Side-chain replacements in a nanobody against an acyl-CoA thioesterase

The target is an acyl-CoA thioesterase from an uncultured Pseudoteredinibacter species: MHQIPILPRSSETNSGGHIGATALSVWFEEGCQAFIVHILPGFDFNYFMARTEQNFLREIFHGTEVSVRNYVHKIGNSSVSIGHQVWQNDQLCSEAISVVVYVSRESNKPAPLPDFVRETLQKHLKPEESDN

The starting binder is a 124-residue nanobody: QVQLQESGGGLVQAGGSLRLSCATSTHLNSIINVAWFRQAPGKEREFVAVLFLATGYTDYANSVKNRFTISRDNAKNTVYLQMNSLKPEDTAVYYCAAKTPSPIEGVDVYRLNWGQGTQVTVSS

Modelled complex:
């Protein structure tokens, strides 16, 4: 699973000394782009964010490194759901889903994922993402 | 619209070092990431390195990993590519590119802005 290390800063905390939801949103947006660059280096994956979901499970504190882990949750025709997990001190602190829609530079409109993109995304599906 | 200016290219012998600079016309805090690409004559442009400016996350092409380092100086609005242990196969025009938010018609699409390039030539 792709992961990025982030050191949460005191400027990202609320008055109680824990990381606020605004900082997490920034981390997830960068997580999406870092993940896409990692798996599709050199490809201009132009997109817009269509939807996000976030779950806050445990407080996250500044001064201790977090791991933001990124994976493919679901693949649509023109969209990709990217999953995120934030871990601190070996504990899952937050989960999120970012739904991004691929946009053709030529038409400036949503377009089907190119075949090689779809194939690459399939290799990064989280193995336990099936629902009953 | 972000303007980018590369500098620091030149001729260097194999095993040598160069540092490329990518100066931006805006504060780095308004930029999502800065990446370096290179293109040798007759070849496709290839990814070299990327720096994500909010988190400091970096990634590298396998061919340059452990030899090249991407970094920043916020006061100068500049991103650097330190290139060590250079090889003749590193010879190319090097481009920096910046990805910025471009909210158009109520959606967040991104703008990819390119510099003009700087030549790096590594002689054997």
């Amino acid at each position: 699973m792709h992961q990025i290390p982030i050191l949460p800063r005191s400027s990202e905390t609320n008055s109680g000394g824990h990381i606020g939801a605004t900082a997490l949103s920034v981390w997830f947006e960068e997580g999406c782009q870092a993940f896409i660059v990692h798996i599709l280096p050199g490809f201009d994956f132009n997109y817009f964010m269509a939807r996000t979901e976030q779950n806050f499970l445990r407080e996250i504190f500044h001064g201790t490194e977090v791991s933001v882990r990124n994976y493919v949750h679901k693949i649509g025709n023109s969209s990709v759901s990217i999953g995120h997990q934030v871990w601190q001190n070996d504990q899952l602190c937050s989960e999120a889903i970012s739904v991004v829609v691929y946009v053709s530079r030529e038409s400036n409109k949503p377009a089907p994922l190119p075949d090689f993109v779809r194939e690459t995304l399939q290799k990064h599906l989280k193995p336990e993402e099936s629902d009953n | 619209q972000v303007q980018l200016q590369e500098s620091g290219g030149g001729l260097v012998q194999a095993g040598g070092s160069l540092r490329l600079s990518c100066a931006t016309s805006t504060h780095l805090n308004s930029i999502i990431n800065v990446a370096w690409f290179r293109q040798a004559p007759g070849k496709e442009r290839e990814f070299v390195a990327v720096l994500f400016l909010a988190t400091g996350y970096t990634d590298y092409a396998n061919s340059v990993k452990n030899r090249f380092t991407i970094s920043r100086d916020n006061a100068k609005n500049t991103v650097y590519l330190q290139m060590n242990s250079l090889k003749p196969e590193d010879t190319a025009v090097y481009y920096c590119a910046a990805k910025t938010p471009s909210p158009i018609e109520g959606v967040d699409v991104y703008r990819l802005n390119w510099g003009q390039g700087t030549q790096v030539t590594v002689s054997s």

Residues are numbered sequentially along each chain, without an antibody numbering scheme. The site centers on a target helix bearing Glu30, Gln33, Ala34, Val37 and His38. The binder's CDR2 lies against this helix and the strand carrying the target's Ile4 and Ile6, its framework reaches the loop at target Pro41 and Gly42, and its CDR3 meets target Tyr47, Phe48 and Arg105.

All structures here are predicted, and every verdict on binding is computed from them rather than measured. Each design is made from the best so far, called the reference, and compared with it.

We begin in the binder's CDR2 with Phe52Trp and Tyr57Phe. Phe52 rests on the target's Glu30, Gln33 and Ala34, while Tyr57 hydrogen-bonds to target His2 and touches Ile4 and Ala34. The design scores far below the reference. No reliable binding arrangement is predicted, so we cannot tell whether the added bulk or the missing hydroxyl matters more.

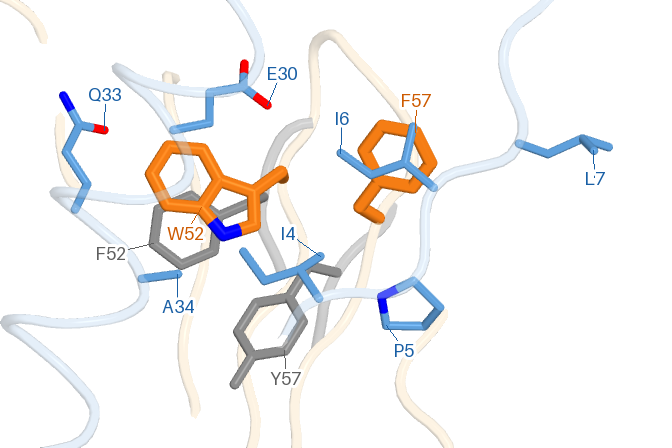
Phe52Trp and Tyr57Phe near target Ile4, Glu30, Gln33 and Ala34, with old side chains gray, new ones orange and target residues blue. Each close-up shows one of several predicted models, with close polar atoms joined by dashes; some don't hold up in repeat predictions, and the text doesn't count them.

Val107Arg changes a CDR3 residue that lies against the target's Phe48. This nanobody is expected to be a much stronger binder and becomes the reference. Arg107 still contacts Phe48, and binder Lys99 now touches target Gln33, forms a salt bridge with Asp44 and hydrogen-bonds to the Phe45 backbone. Binder Tyr57 loses its bond to His2. Arginine may suit the aromatic ring, or it may help CDR3 settle so that Lys99 can engage.

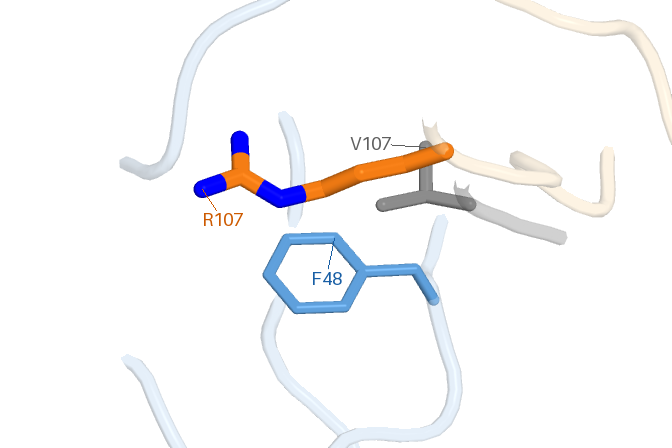
Val107Arg beside target Phe48.

The next design combines Tyr57Ile, Tyr110Asn and Arg111Lys. In the reference, Tyr57 covers the target's Ile4, Pro5 and Ala34, and Tyr110 lies on target Tyr47, their backbones hydrogen-bonded. Arg111 touches target Asn46, bonds to Asn108 and sits near the like-charged Arg105. The combination underperforms badly in silico. The binder shifts, leaving Ile57 on target Ile6, Asn110 with a backbone hydrogen bond to Arg105, and Lys111 against that same arginine. Losing the hold on Tyr47 may contribute, but no replacement is isolated.

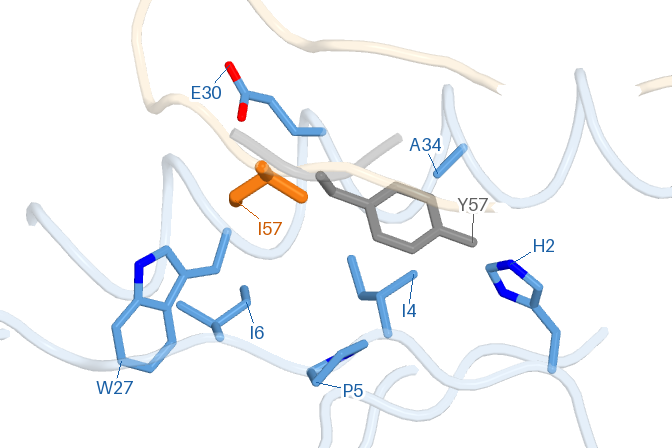
Tyr57Ile among target Ile4, Pro5, Ile6 and Ala34.

Tyr57Trp, Arg111Tyr and Leu112Gln revisit two of those positions and add Leu112, which touches the target's Asp44 and makes backbone hydrogen bonds to Asp44 and Arg105. The set is computed to be highly unfavorable. The prediction gives no dependable placement of the binder, and so no contacts to explain the result.

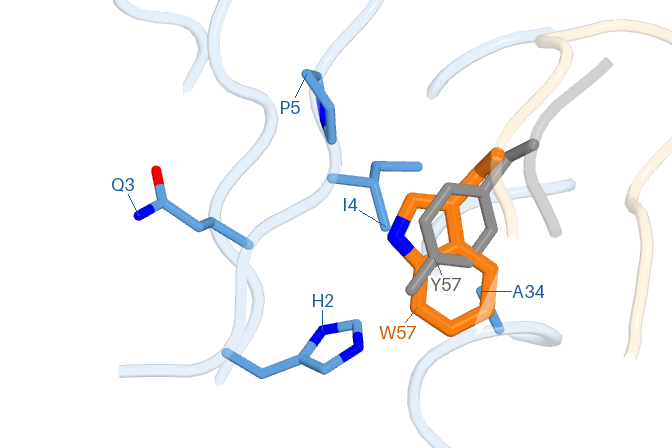
Tyr57Trp near target Ile4, Pro5 and Ala34.

Now consider Phe52Tyr, Lys99Asn and Val109Ile. Phe52 sits on the target helix, Lys99 engages target Gln33, Asp44 and Phe45, and Val109 touches target Val103. The design scores well below the reference. Tyr52 keeps the helix contacts and adds a hydrogen bond to the Ala34 backbone, while Ile109 moves to target Phe48. Asn99 bonds to Gln33 but no longer reaches Asp44 or Phe45. Its short, neutral side chain is a plausible cause, although the other replacements could share responsibility.

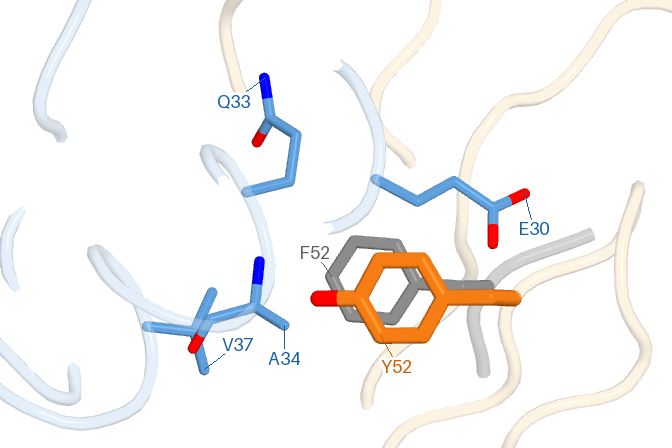
Phe52Tyr against target Glu30, Gln33, Ala34 and Val37.

Asn33His, Tyr57Asn and Arg111Trp alter all three CDRs. The binder's Asn33 only grazes the target's Gln33, Tyr57 lies over target Ile4, Pro5 and Ala34, and Arg111 sits by target Asn46, Arg105 and Asn108. This design outperforms the reference in silico and takes its place, with all three replacements carried forward.

The binder adjusts its position. His33 presses against Gln33 and hydrogen-bonds to it, and Asn57 touches target Ile6 while bonding to Arg9 and Glu30. Trp111 lies on Asn46 and Arg105, removing a close approach of positive charges. In the framework, binder Phe37 gains target Val37 and Pro41, and binder Arg45 gains Gly42. Any of these changes could help.

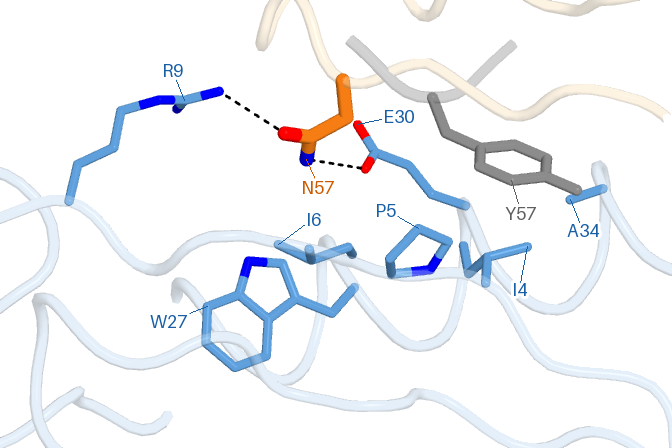
Tyr57Asn among target Ile6, Arg9, Trp27 and Glu30.

His33Phe, made alone, changes the CDR1 residue that touches and hydrogen-bonds to the target's Gln33. The result is expected to be a weaker binder. Phe33 contacts target Gln33 and Val37, but its ring cannot make the hydrogen bond. Binder Lys99 regains its salt bridge to Asp44, while binder Asn57 loses its bond to Arg9 and Tyr110 its backbone bond to Tyr47. The position seems to prefer a side chain that both reaches the glutamine and bonds to it.

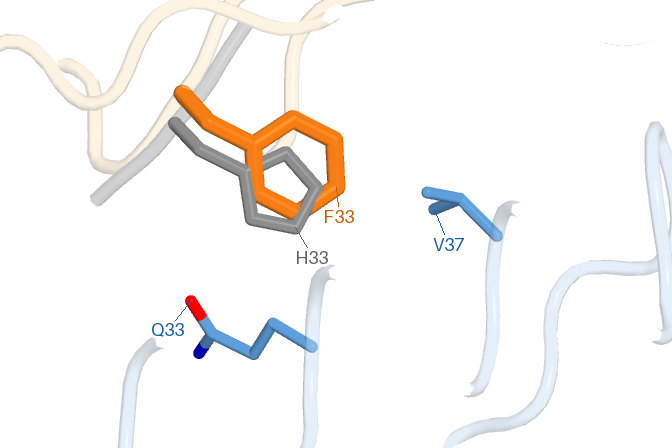
His33Phe beside target Gln33 and Val37.

Asn57Tyr restores the original residue where Asn57 touches the target's Ile6 and bonds to Arg9 and Glu30. The reversion is computed to be strongly unfavorable. Tyr57 returns to target Ile4 and Pro5 without those bonds, and binder His33 no longer rests on Gln33. This single replacement shows that asparagine matters in the current background, probably because it pairs with charged groups that the ring leaves unattended.

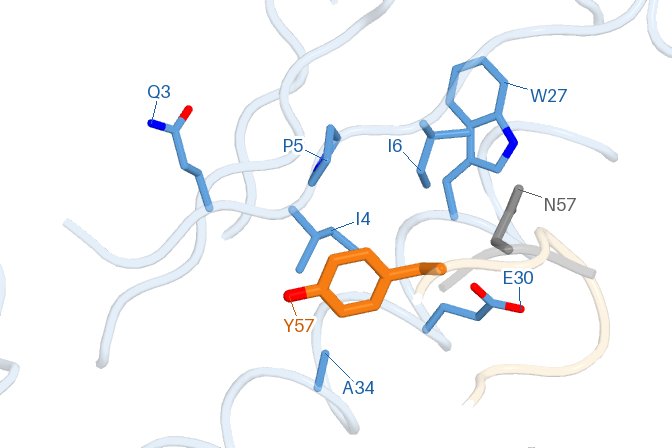
Asn57Tyr near target Ile4, Pro5, Ile6 and Glu30.

Phe52Trp next appears with Gly56Lys and Leu112Gln. Phe52 covers the target's Glu30, Gln33 and Ala34, Gly56 just brushes target Arg9, and Leu112 makes backbone hydrogen bonds to target Asn46 and Arg105. The design falls far below the reference in silico, with no trustworthy docking arrangement. Trp52 and Gln112 have each appeared in such a design before, and a lysine beside Arg9 might be repelled, so the cause remains open.

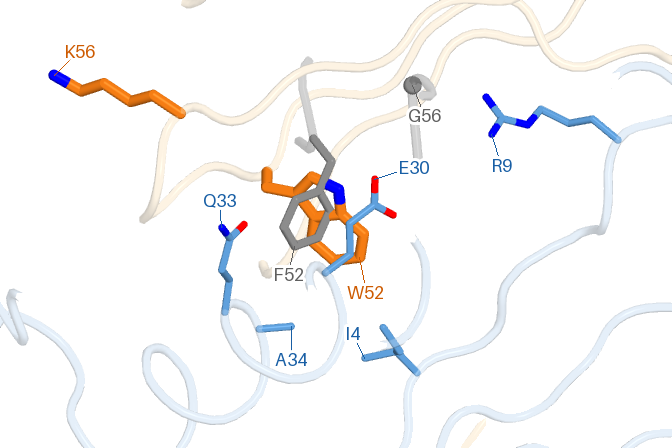
Phe52Trp and Gly56Lys near target Arg9, Glu30, Gln33 and Ala34.

Phe52Gln changes only the ring that spans the target's Glu30, Gln33 and Ala34. It scores below the reference. Gln52 retains Glu30 alone, and a new contact between binder Ile32 and target Gln33 evidently does not compensate. A flexible polar chain probably covers this part of the helix less well than a flat phenyl ring.

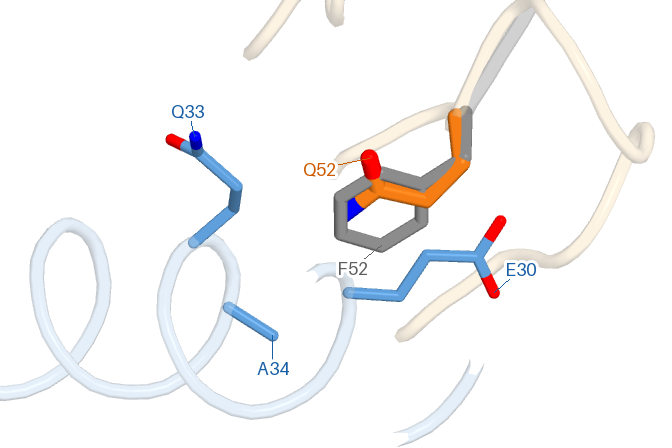
Phe52Gln against target Glu30, Gln33 and Ala34.

In Ile32Leu with Tyr110Val, the first position has only marginal contact with the target's Gln33. Tyr110 hydrogen-bonds to target Glu29 and holds Tyr47 through both packing and a backbone bond. Weaker binding is predicted for the pair. Leu32 remains peripheral, and Val110 keeps the Tyr47 contacts but loses Glu29. The missing hydroxyl and smaller surface may explain the drop, though an effect of Leu32 cannot be excluded.

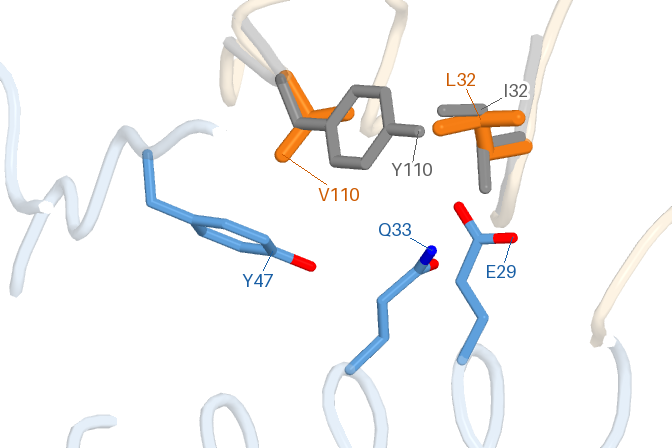
Tyr110Val and Ile32Leu near target Glu29, Gln33 and Tyr47.

Ile32Val and Asn57Ile pair that same peripheral position with the asparagine that contacts the target's Ile6, Arg9 and Glu30. This nanobody is expected to be a much weaker binder. Val32 still only skims target Gln33, while Ile57 keeps Ile6 and gives up the hydrogen bonds. Their loss is the likelier cause, in agreement with the tyrosine reversion.

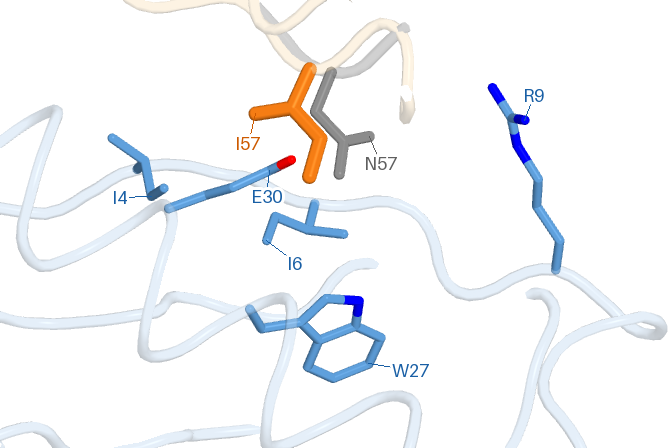
Asn57Ile among target Ile6, Arg9 and Glu30.

Phe52Leu and Thr55Gln both lie in CDR2. Phe52 rests on the target helix, and Thr55 touches and hydrogen-bonds to target Glu30, with a backbone bond to Arg9. Together they underperform the reference in silico. Leu52 touches the same residues as the ring did, and Gln55 bonds to Arg9, reaches target Val26 and keeps Glu30 through packing and a backbone bond. Binder Asn57 loses its bond to Arg9, but other contacts appear, so the contacts offer no clear explanation.

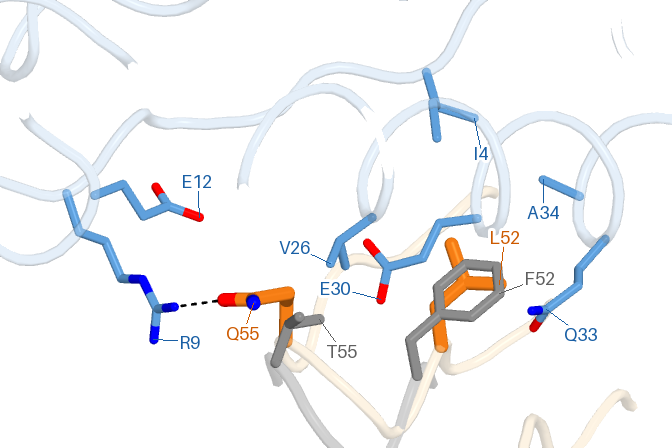
Thr55Gln and Phe52Leu near target Arg9, Val26, Glu30 and Gln33.

Asn57Arg comes with Asp59Asn. Asn57 lies on the target's Ile6 and bonds to Arg9 and Glu30, while Asp59 touches target Ile4. The pair is computed to be favorable and becomes the reference. Arg57 lies along Ile6 and Arg9 and forms salt bridges with target Glu12 and Glu30, which plausibly outweigh the nearby positive charge of Arg9. Asn59 stays on Ile4, and binder Trp111 gains target Val103. The contacts point to the arginine, but removing the charge at 59 may also help.

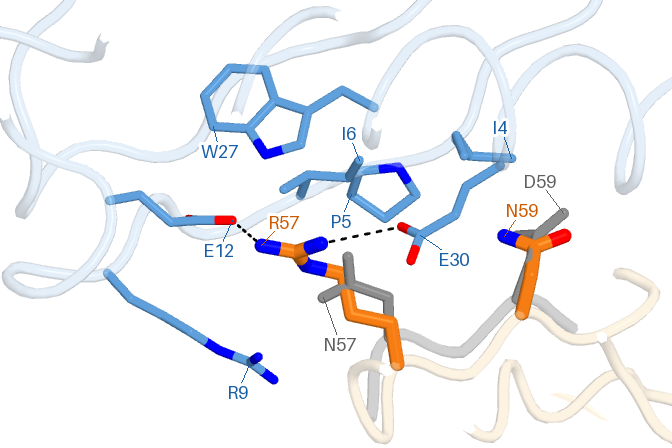
Asn57Arg and Asp59Asn near target Ile4, Ile6, Arg9, Glu12 and Glu30.

Take next Arg57Ile, Lys99Gln and Trp111Ala. Arg57 bridges the target's Glu12 and Glu30, Lys99 bonds to the backbone of target Phe45, and Trp111 covers target Asn46, Val103 and Arg105. The design scores far below the reference. Ile57 keeps only Ile6, Gln99 and Ala111 hardly reach the target, and binder His33 lets go of Gln33. With so much lost at once, we cannot rank the replacements.

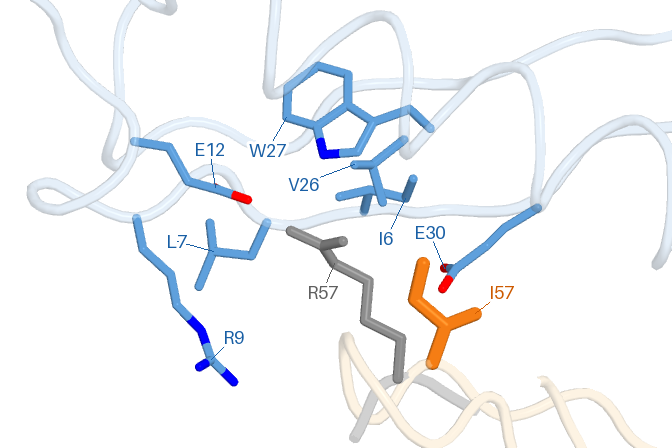
Arg57Ile among target Ile6, Arg9, Glu12 and Glu30.

Phe52Ser and Ile104Val shorten side chains in CDR2 and CDR3. Here Phe52 lies on the target's Glu30 and Gln33, and Ile104 touches target Asn108. A much weaker binder is predicted. Ser52 hydrogen-bonds to Glu30 but gives up the packing, and Val104 scarcely reaches Asn108. In the framework, binder Phe47 loses target Val37 and His38, and binder Arg45 loses Gly42. The smaller side chains may leave the whole nanobody less well seated.

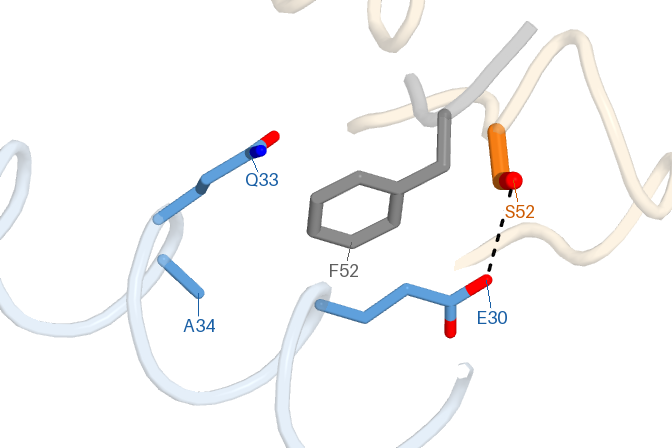
Phe52Ser beside target Glu30, Gln33 and Ala34.

The best design overall is the reference established by Asn57Arg and Asp59Asn. Relative to the start it carries Asn33His, Tyr57Arg, Asp59Asn, Val107Arg and Arg111Trp. It is expected to be a far stronger binder, and its interface is predicted with confidence.

Its sequence is: QVQLQESGGGLVQAGGSLRLSCATSTHLNSIIHVAWFRQAPGKEREFVAVLFLATGRTNYANSVKNRFTISRDNAKNTVYLQMNSLKPEDTAVYYCAAKTPSPIEGRDVYWLNWGQGTQVTVSS

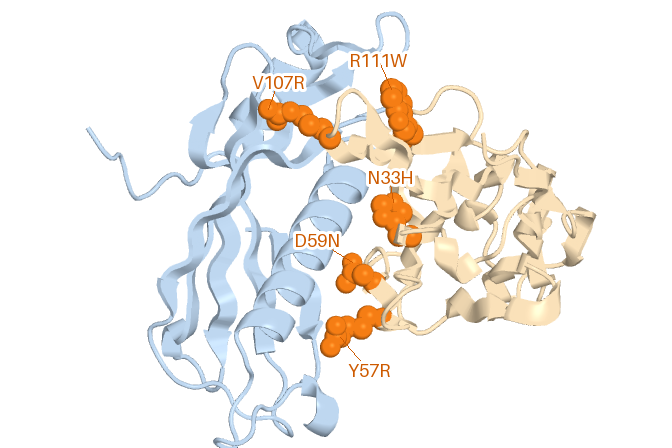
The whole final complex, with the target pale blue, the binder pale orange and side chains that differ from the start as orange spheres.

The predictions favor a binder that meets the target's charged patch at Arg9, Glu12 and Glu30 with a polar residue at position 57, either asparagine or, in the best design, arginine accompanied by Asn59. Beside the helix they favor phenylalanine at 52, a hydrogen-bonding histidine at 33 facing target Gln33, and Thr55 on target Glu30. The binder's framework Phe37 and Phe47 supply hydrophobic cover for target Val37.

In CDR3, the clearest predicted gain comes from Arg107 against target Phe48. With less certainty, since they change only alongside other positions, the models favor Lys99 reaching the target's Asp44 and Phe45 loop, Tyr110 on target Tyr47, Trp111 over target Asn46, Val103 and Arg105, and Leu112 left in place. They argue against isoleucine or an aromatic ring at 57, phenylalanine at 33, and shorter side chains at 99. They also discourage replacing Phe52, since every design that does so, with a larger, smaller or more polar residue, scores below its reference.